Tuning a minibinder against a PTS lactose/cellobiose transporter subunit IIA

The starting design was an 88-residue minibinder whose two helices lay against a helical surface of the target, PTS lactose/cellobiose transporter subunit IIA from Bacillota. All structures and changes in binding described here were predicted, not measured.

Target sequence: MNIHENAFSIILHSGNARSKTMQALQSAREQQFSEADNLLEEAEKEINVAHKVQTEMIQSNARGEEINLSILLIHAQDHLMTAMLAIDLAKEILLLHKDKVQK

Starting binder: GDDDDDEELLEEILEEIDELLDELQELWAKWEQAFQNLAAAAAKVEKGGGGASAADKEELREAADEYLKYRRKILQVQIRLIQVIAQR

This is the structural model for those sequences.
Amino acid sequence: MNIHENAFSIILHSGNARSKTMQALQSAREQQFSEADNLLEEAEKEINVAHKVQTEMIQSNARGEEINLSILLIHAQDHLMTAMLAIDLAKEILLLHKDKVQK
Amino acid sequence: GDDDDDEELLEEILEEIDELLDELQELWAKWEQAFQNLAAAAAKVEKGGGGASAADKEELREAADEYLKYRRKILQVQIRLIQVIAQR
Repeated sequence: MNIHENAFSIILHSGNARSKTMQALQSAREQQFSEADNLLEEAEKEINVAHKVQTEMIQSNARGEEINLSILLIHAQDHLMTAMLAIDLAKEILLLHKDKVQK
Repeated sequence: GDDDDDEELLEEILEEIDELLDELQELWAKWEQAFQNLAAAAAKVEKGGGGASAADKEELREAADEYLKYRRKILQVQIRLIQVIAQR
């Protein structure tokens, strides 16, 4: 798999994860917690796909294959890291919403 | 009582989180546009090879600066989100 295909795959799945995360938070605001949980699970699945691509690139490099760095790949890694953090923060925010209605 | 104070604090935290999330979504969009501008500027310089114009090279430098600016702003908002969530 060439480096451009890897970068685009990471960007796509990270973007989908971020989008589903923001949808989950909107569902949480509306007290639709089952839907919010489902959307975060879907975001996790998207991140897992992006993670597999990143893992394969790291393992290929450890086997001695050269990685051609590019601004596209850097952007892709930024997408992955920001999406991962967004999901983790969204899980905490969802708990705050659940606490608000549970007294 | 204590329950009313806790509920008011939690509501204030959630309101600030919402504001930060709105800002983050705006910054993500600007960051993506800055990346697209950076990629286009890089393509112009690459097309010219060793003969790329000074104007194209300056555009590339400016696009890179803009990309890095929004990257930093996103990190700052994420840090603020962590701080606000931790208030609870």

At one end of the interface, binder L10, L14, I17, L81, I82 and I85 covered target L89, I93 and L96, flanked by salt bridges from binder E11 to target K100 and binder R88 to target D99. In the middle, binder L21, Q25 and W28 met target L25, M22 and R18, and binder D18 paired with target R29. At the other end, binder W31, F35 and L38 rested against the target stretch from I71 to H79, where binder E32, Y67 and R71 added polar contacts.

Every swap below was made in the binder, and each mutant was built on and compared with the incumbent, the best design up to that point.

1. In the A42->D mutant, the predicted bond with the target was stronger than in the starting design. The alanine, on helix 1, had made no steady contact, whereas the aspartate reached target I71. The extra reach may have helped, although a carboxylate is an unusual partner for isoleucine and binder W28 lost its contact with target A86. This mutant became the incumbent.

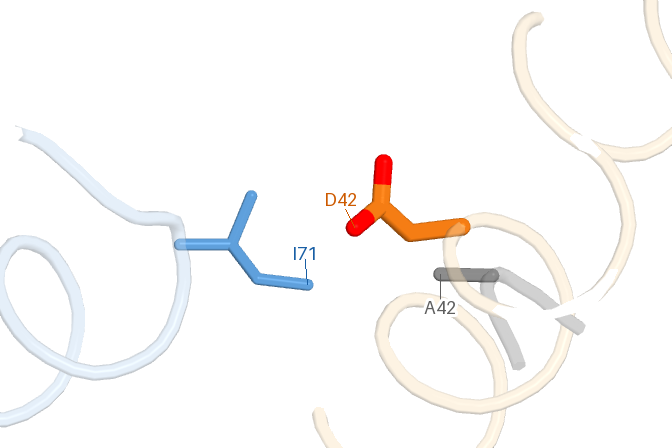
The A42->D swap beside target I71, with the old side chain in gray, the new one in orange and target residues in blue. The close-ups each come from a single predicted structure, whose polar contacts are dashed; the text counts only contacts that most of the models share.

2. Q78->M was a gain for predicted binding. On helix 2, the glutamine had touched only target L85, while the methionine spread across target T82, L85 and A86. A flexible, nonpolar side chain probably suited this largely hydrophobic patch better than an amide, which needs hydrogen-bond partners. The swap was carried forward.

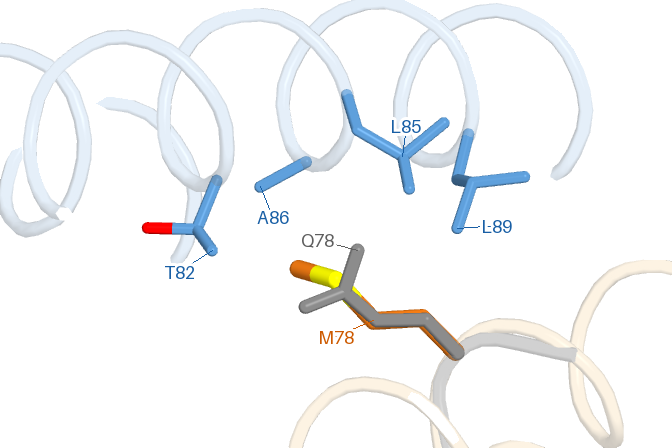
The Q78->M swap with target T82, L85, A86 and L89.

3. The R80->E swap was roughly neutral with respect to predicted affinity. Neither side chain at this helix 2 position made steady contact with the target, which probably explains why reversing the charge mattered so little. The incumbent stayed.

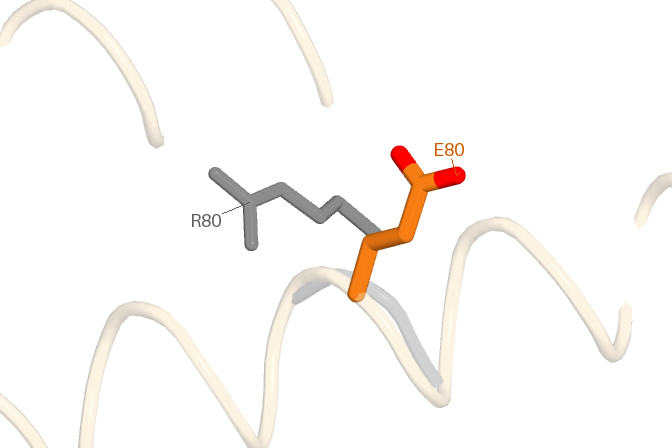
The R80->E swap, with no target residue near enough to be drawn.

4. Following F35->K, predicted binding was greatly reduced. The phenylalanine on helix 1 had rested against target I71, L72 and H75, but the lysine held only H75. A slender, charged side chain was presumably poor cover for the nonpolar I71 and L72. A new contact between binder M78 and target L89 did not compensate, and the swap was dropped.

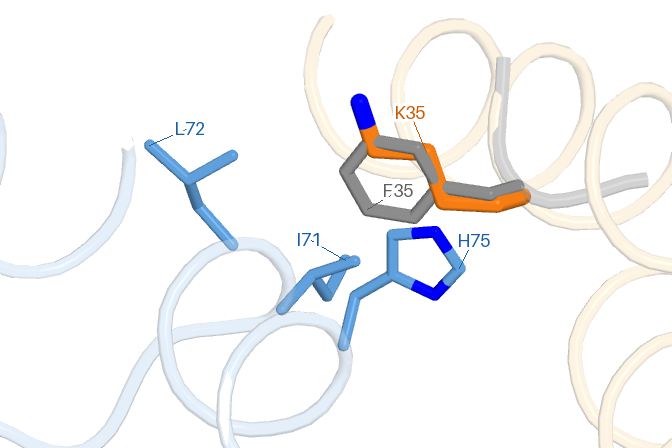
The F35->K swap with target I71, L72 and H75.

5. In the R88->I mutant, the modelled bond with the target was weaker than in the incumbent. The arginine, the binder's last residue, had leaned on target L96 and D99 and formed a salt bridge with the latter. Isoleucine retained only L96. A wholly nonpolar group may have been ill suited to a chain end beside a charged target residue. It was not kept.

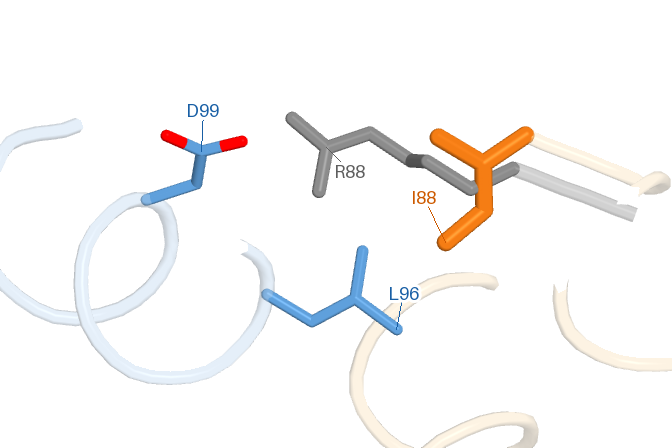
The R88->I swap with target L96 and D99.

6. L21->F was a loss for predicted binding. The leucine on helix 1 had touched target M22 and L25, and the phenylalanine kept both while also reaching target I93. The contacts alone did not explain the loss, though the rigid ring may have crowded the site. Leucine stayed.

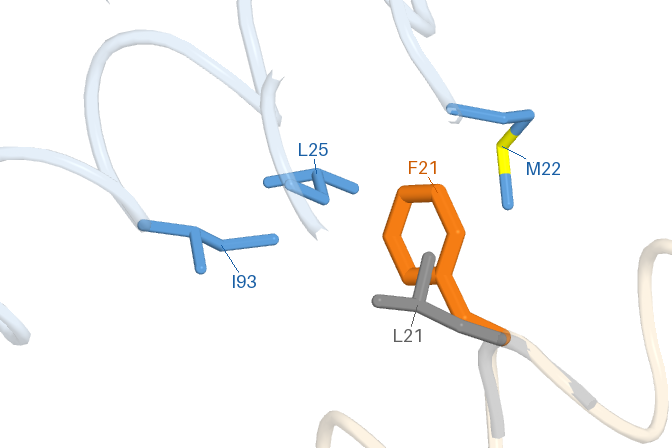
The L21->F swap with target M22, L25 and I93.

7. The W28->N swap reduced predicted affinity. The tryptophan on helix 1 had lain against target R18 and M22, whereas asparagine offered only a hydrogen bond to R18. Binder L21 and Q25 also lost touch with target M22, and binder E32 lost its hydrogen bond to target H79. A small, neutral amide apparently gave too little in return for the ring, and the mutant was discarded.

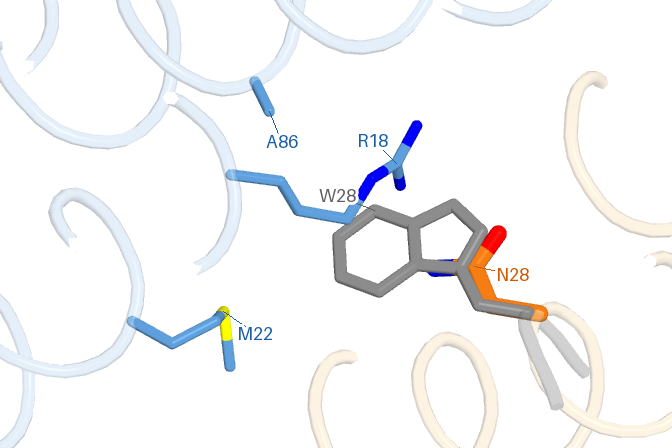
The W28->N swap with target R18, M22 and A86.

8. Following F35->L and A39->G together, predicted binding was sharply reduced. Leucine touched target H75 but no longer I71 or L72, and glycine gave up the alanine's faint contact with I71. Binder L21 also slipped off target M22. Both swaps uncovered the same patch, and glycine can loosen a helix, so the loss could not be assigned to either alone. Neither was kept.

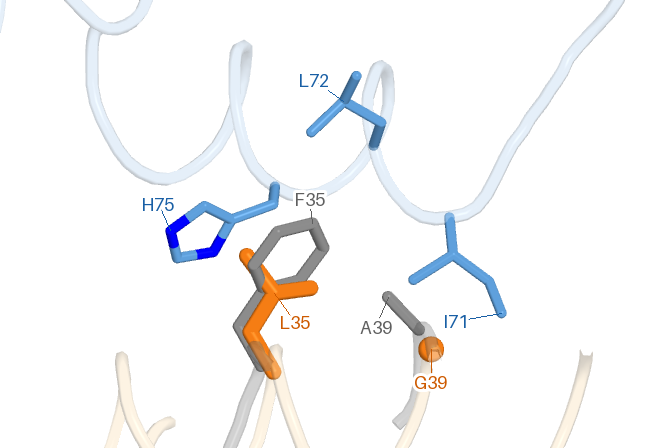
The F35->L and A39->G swaps with target I71, L72 and H75.

9. In the F35->M mutant, the computed bond with the target was weaker than in the incumbent. Methionine preserved the contacts with target I71, L72 and H75, which may be why it cost less than lysine had. That it still fell short suggested that shape mattered too: a flat, rigid ring can lie against a histidine in a way a flexible chain cannot. Phenylalanine stayed.

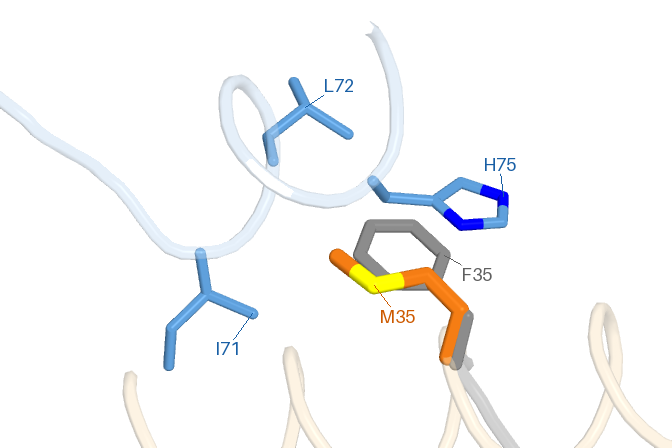
The F35->M swap with target I71, L72 and H75.

10. R71->M was a loss for predicted binding. The arginine on helix 2 had formed a salt bridge with target D78. Methionine still touched that aspartate but could not balance its charge, the likeliest reason for the result. Binder L21 also lost contact with target M22. The swap was dropped.

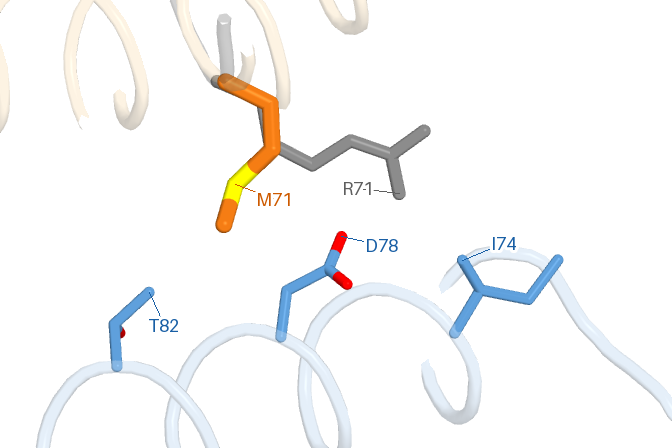
The R71->M swap with target I74, D78 and T82.

11. The paired helix 1 swaps I13->T and E32->K reduced predicted affinity. Position 13 only grazed target L96, before and after. The glutamate, however, had hydrogen-bonded to target H75 and H79, and the lysine made no steady contact. Those lost bonds were the more visible explanation, but neither swap was tested alone, and threonine may also have weakened the helix. The incumbent stayed.

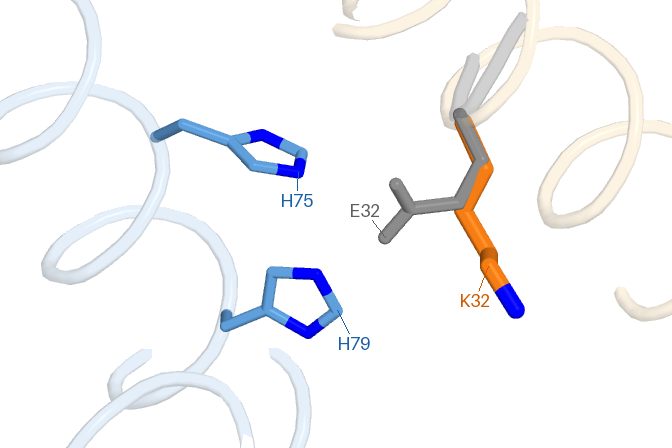
The E32->K swap with target H75 and H79.

12. Following L81->I and I82->K together, predicted binding was enhanced. On helix 2, isoleucine 81 kept the leucine's contact with target L89, while lysine 82 settled against L89 where the old isoleucine had only brushed it. Lysine's hydrocarbon stem can cover a nonpolar residue while its charged tip stays in water. Binder M78 also gained target L89, and binder I85 gained target L96, suggesting a closer fit along the helix. Neither swap could be credited separately, and both passed into the new incumbent.

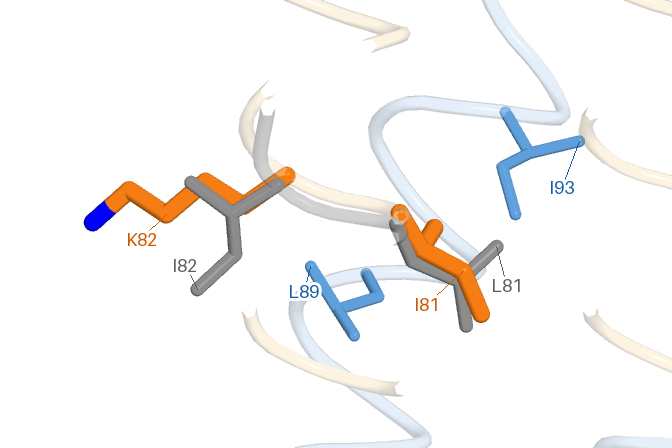
The L81->I and I82->K swaps with target L89 and I93.

13. In the R88->Q mutant, the predicted bond with the target was about as strong as in the incumbent. Glutamine kept the contact with target L96 but lost the salt bridge to target D99. Isoleucine had lost that bridge too and fared worse, albeit in an earlier incumbent, so polarity or shape probably mattered more here than the charge pair itself. Arginine was retained.

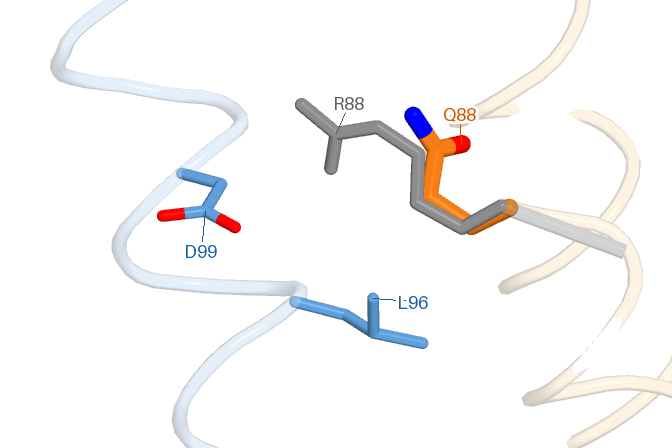
The R88->Q swap with target L96 and D99.

14. W28->K with M78->A was a loss for predicted binding. The lysine gave up target M22 and brought its positive charge close to that of target R18. The alanine touched only target L85, leaving T82, A86 and L89 without the methionine's cover. Repulsion and lost packing could each have contributed, and both swaps were discarded.

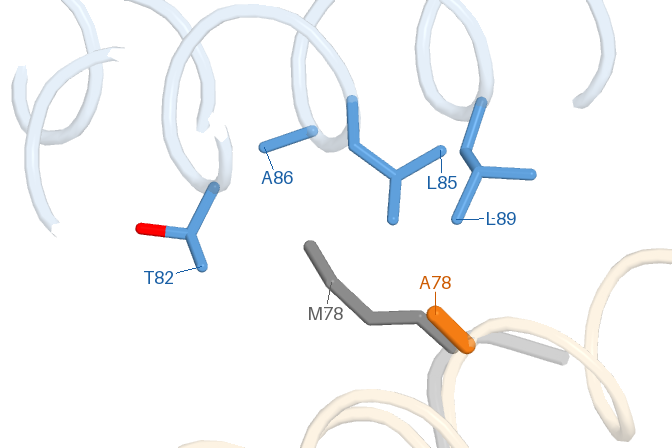
The M78->A swap with target T82, L85, A86 and L89.

15. The combination of L10->F and F35->S greatly reduced predicted affinity. Near the start of helix 1, phenylalanine 10 kept the leucine's contacts with target L96, D99 and K100 and added K103. Serine 35 touched and hydrogen-bonded to target H75 but abandoned I71 and L72. The earlier mutants at position 35 made serine the likelier cause, though the effect of L10->F alone remained unknown. Neither was kept.

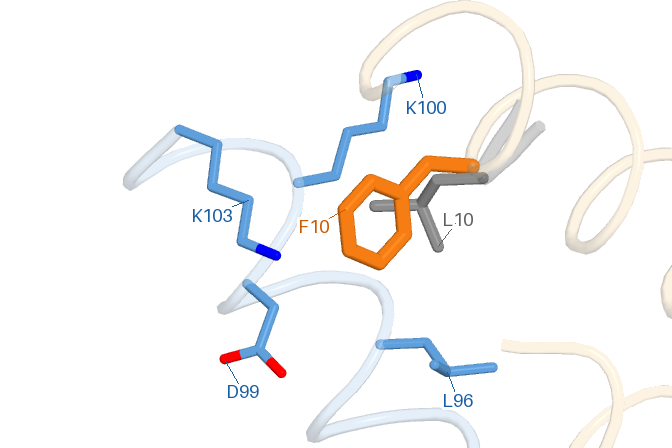
The L10->F swap with target L96, D99, K100 and K103.

16. Following W28->E, predicted binding was essentially unaltered. Glutamate traded the ring's contacts with target R18 and M22 for a salt bridge to R18. Opposite charges apparently made up for the lost packing, which the neutral asparagine had not managed. With no clear gain, tryptophan stayed.

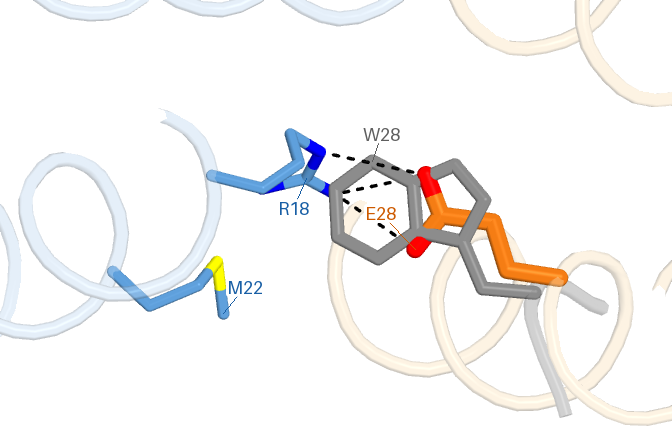
The W28->E swap with target R18 and M22.

17. In the mutant carrying D3->E and I17->G, the modelled bond with the target was far weaker than in the incumbent. Position 3 made no steady contact with either side chain. Isoleucine 17 had rested on target I93, and glycine removed that contact while putting a flexible residue inside helix 1. The glycine was therefore the more plausible cause, although it was not tested alone. Both swaps were dropped.

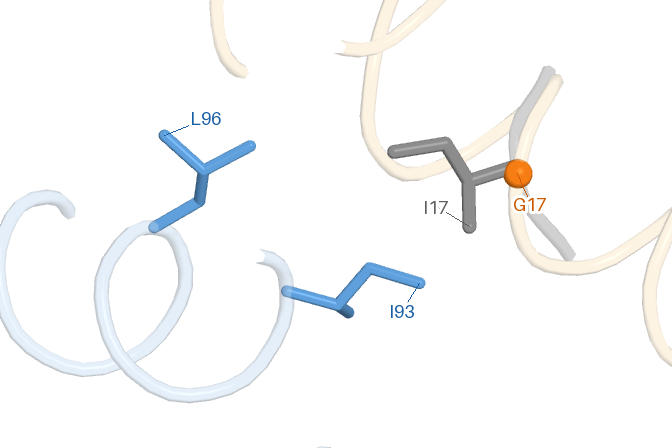
The I17->G swap with target I93 and L96.

The best design overall was mutant 12, which carried A42->D, Q78->M, L81->I and I82->K. It was predicted to bind far better than the starting design, and its interface was modelled with confidence.

Final binder: GDDDDDEELLEEILEEIDELLDELQELWAKWEQAFQNLAAADAKVEKGGGGASAADKEELREAADEYLKYRRKILQVMIRIKQVIAQR

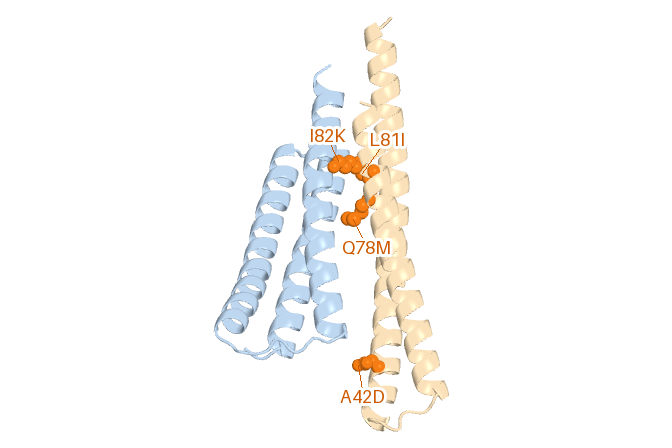
The whole final complex, with the target in pale blue, the binder in pale orange and the side chains that differ from the start as orange spheres.

The predictions favored a binder that closely covered the target's nonpolar patches. Over target I71, L72 and H75, they preferred phenylalanine at binder position 35 to every replacement tried, with aspartate at 42 extending the contact with I71. Over target T82, L85, A86 and L89, they favored methionine at binder 78, joined at L89 by isoleucine 81 and lysine 82 as a pair. Leucine at binder 21 suited target L25 and its surroundings better than a ring did, and isoleucine at binder 17 appeared important for covering target I93.

At the polar sites, the predictions favored arginine at binder 71 opposite target D78 and, less certainly, glutamate at binder 32 beside target H75 and H79. Binder position 28 accepted either tryptophan against target R18 and M22 or glutamate paired with R18. Position 88 accepted arginine or glutamine, and position 80 tolerated a reversal of charge. The choices to avoid, on these predictions, were a nonpolar replacement at 71 or 88, asparagine at 28 and the loss of the ring at 35. Evidence from paired swaps alone also argued against a positive charge facing target R18, alanine at binder 78 and glycine along the binding face of helix 1.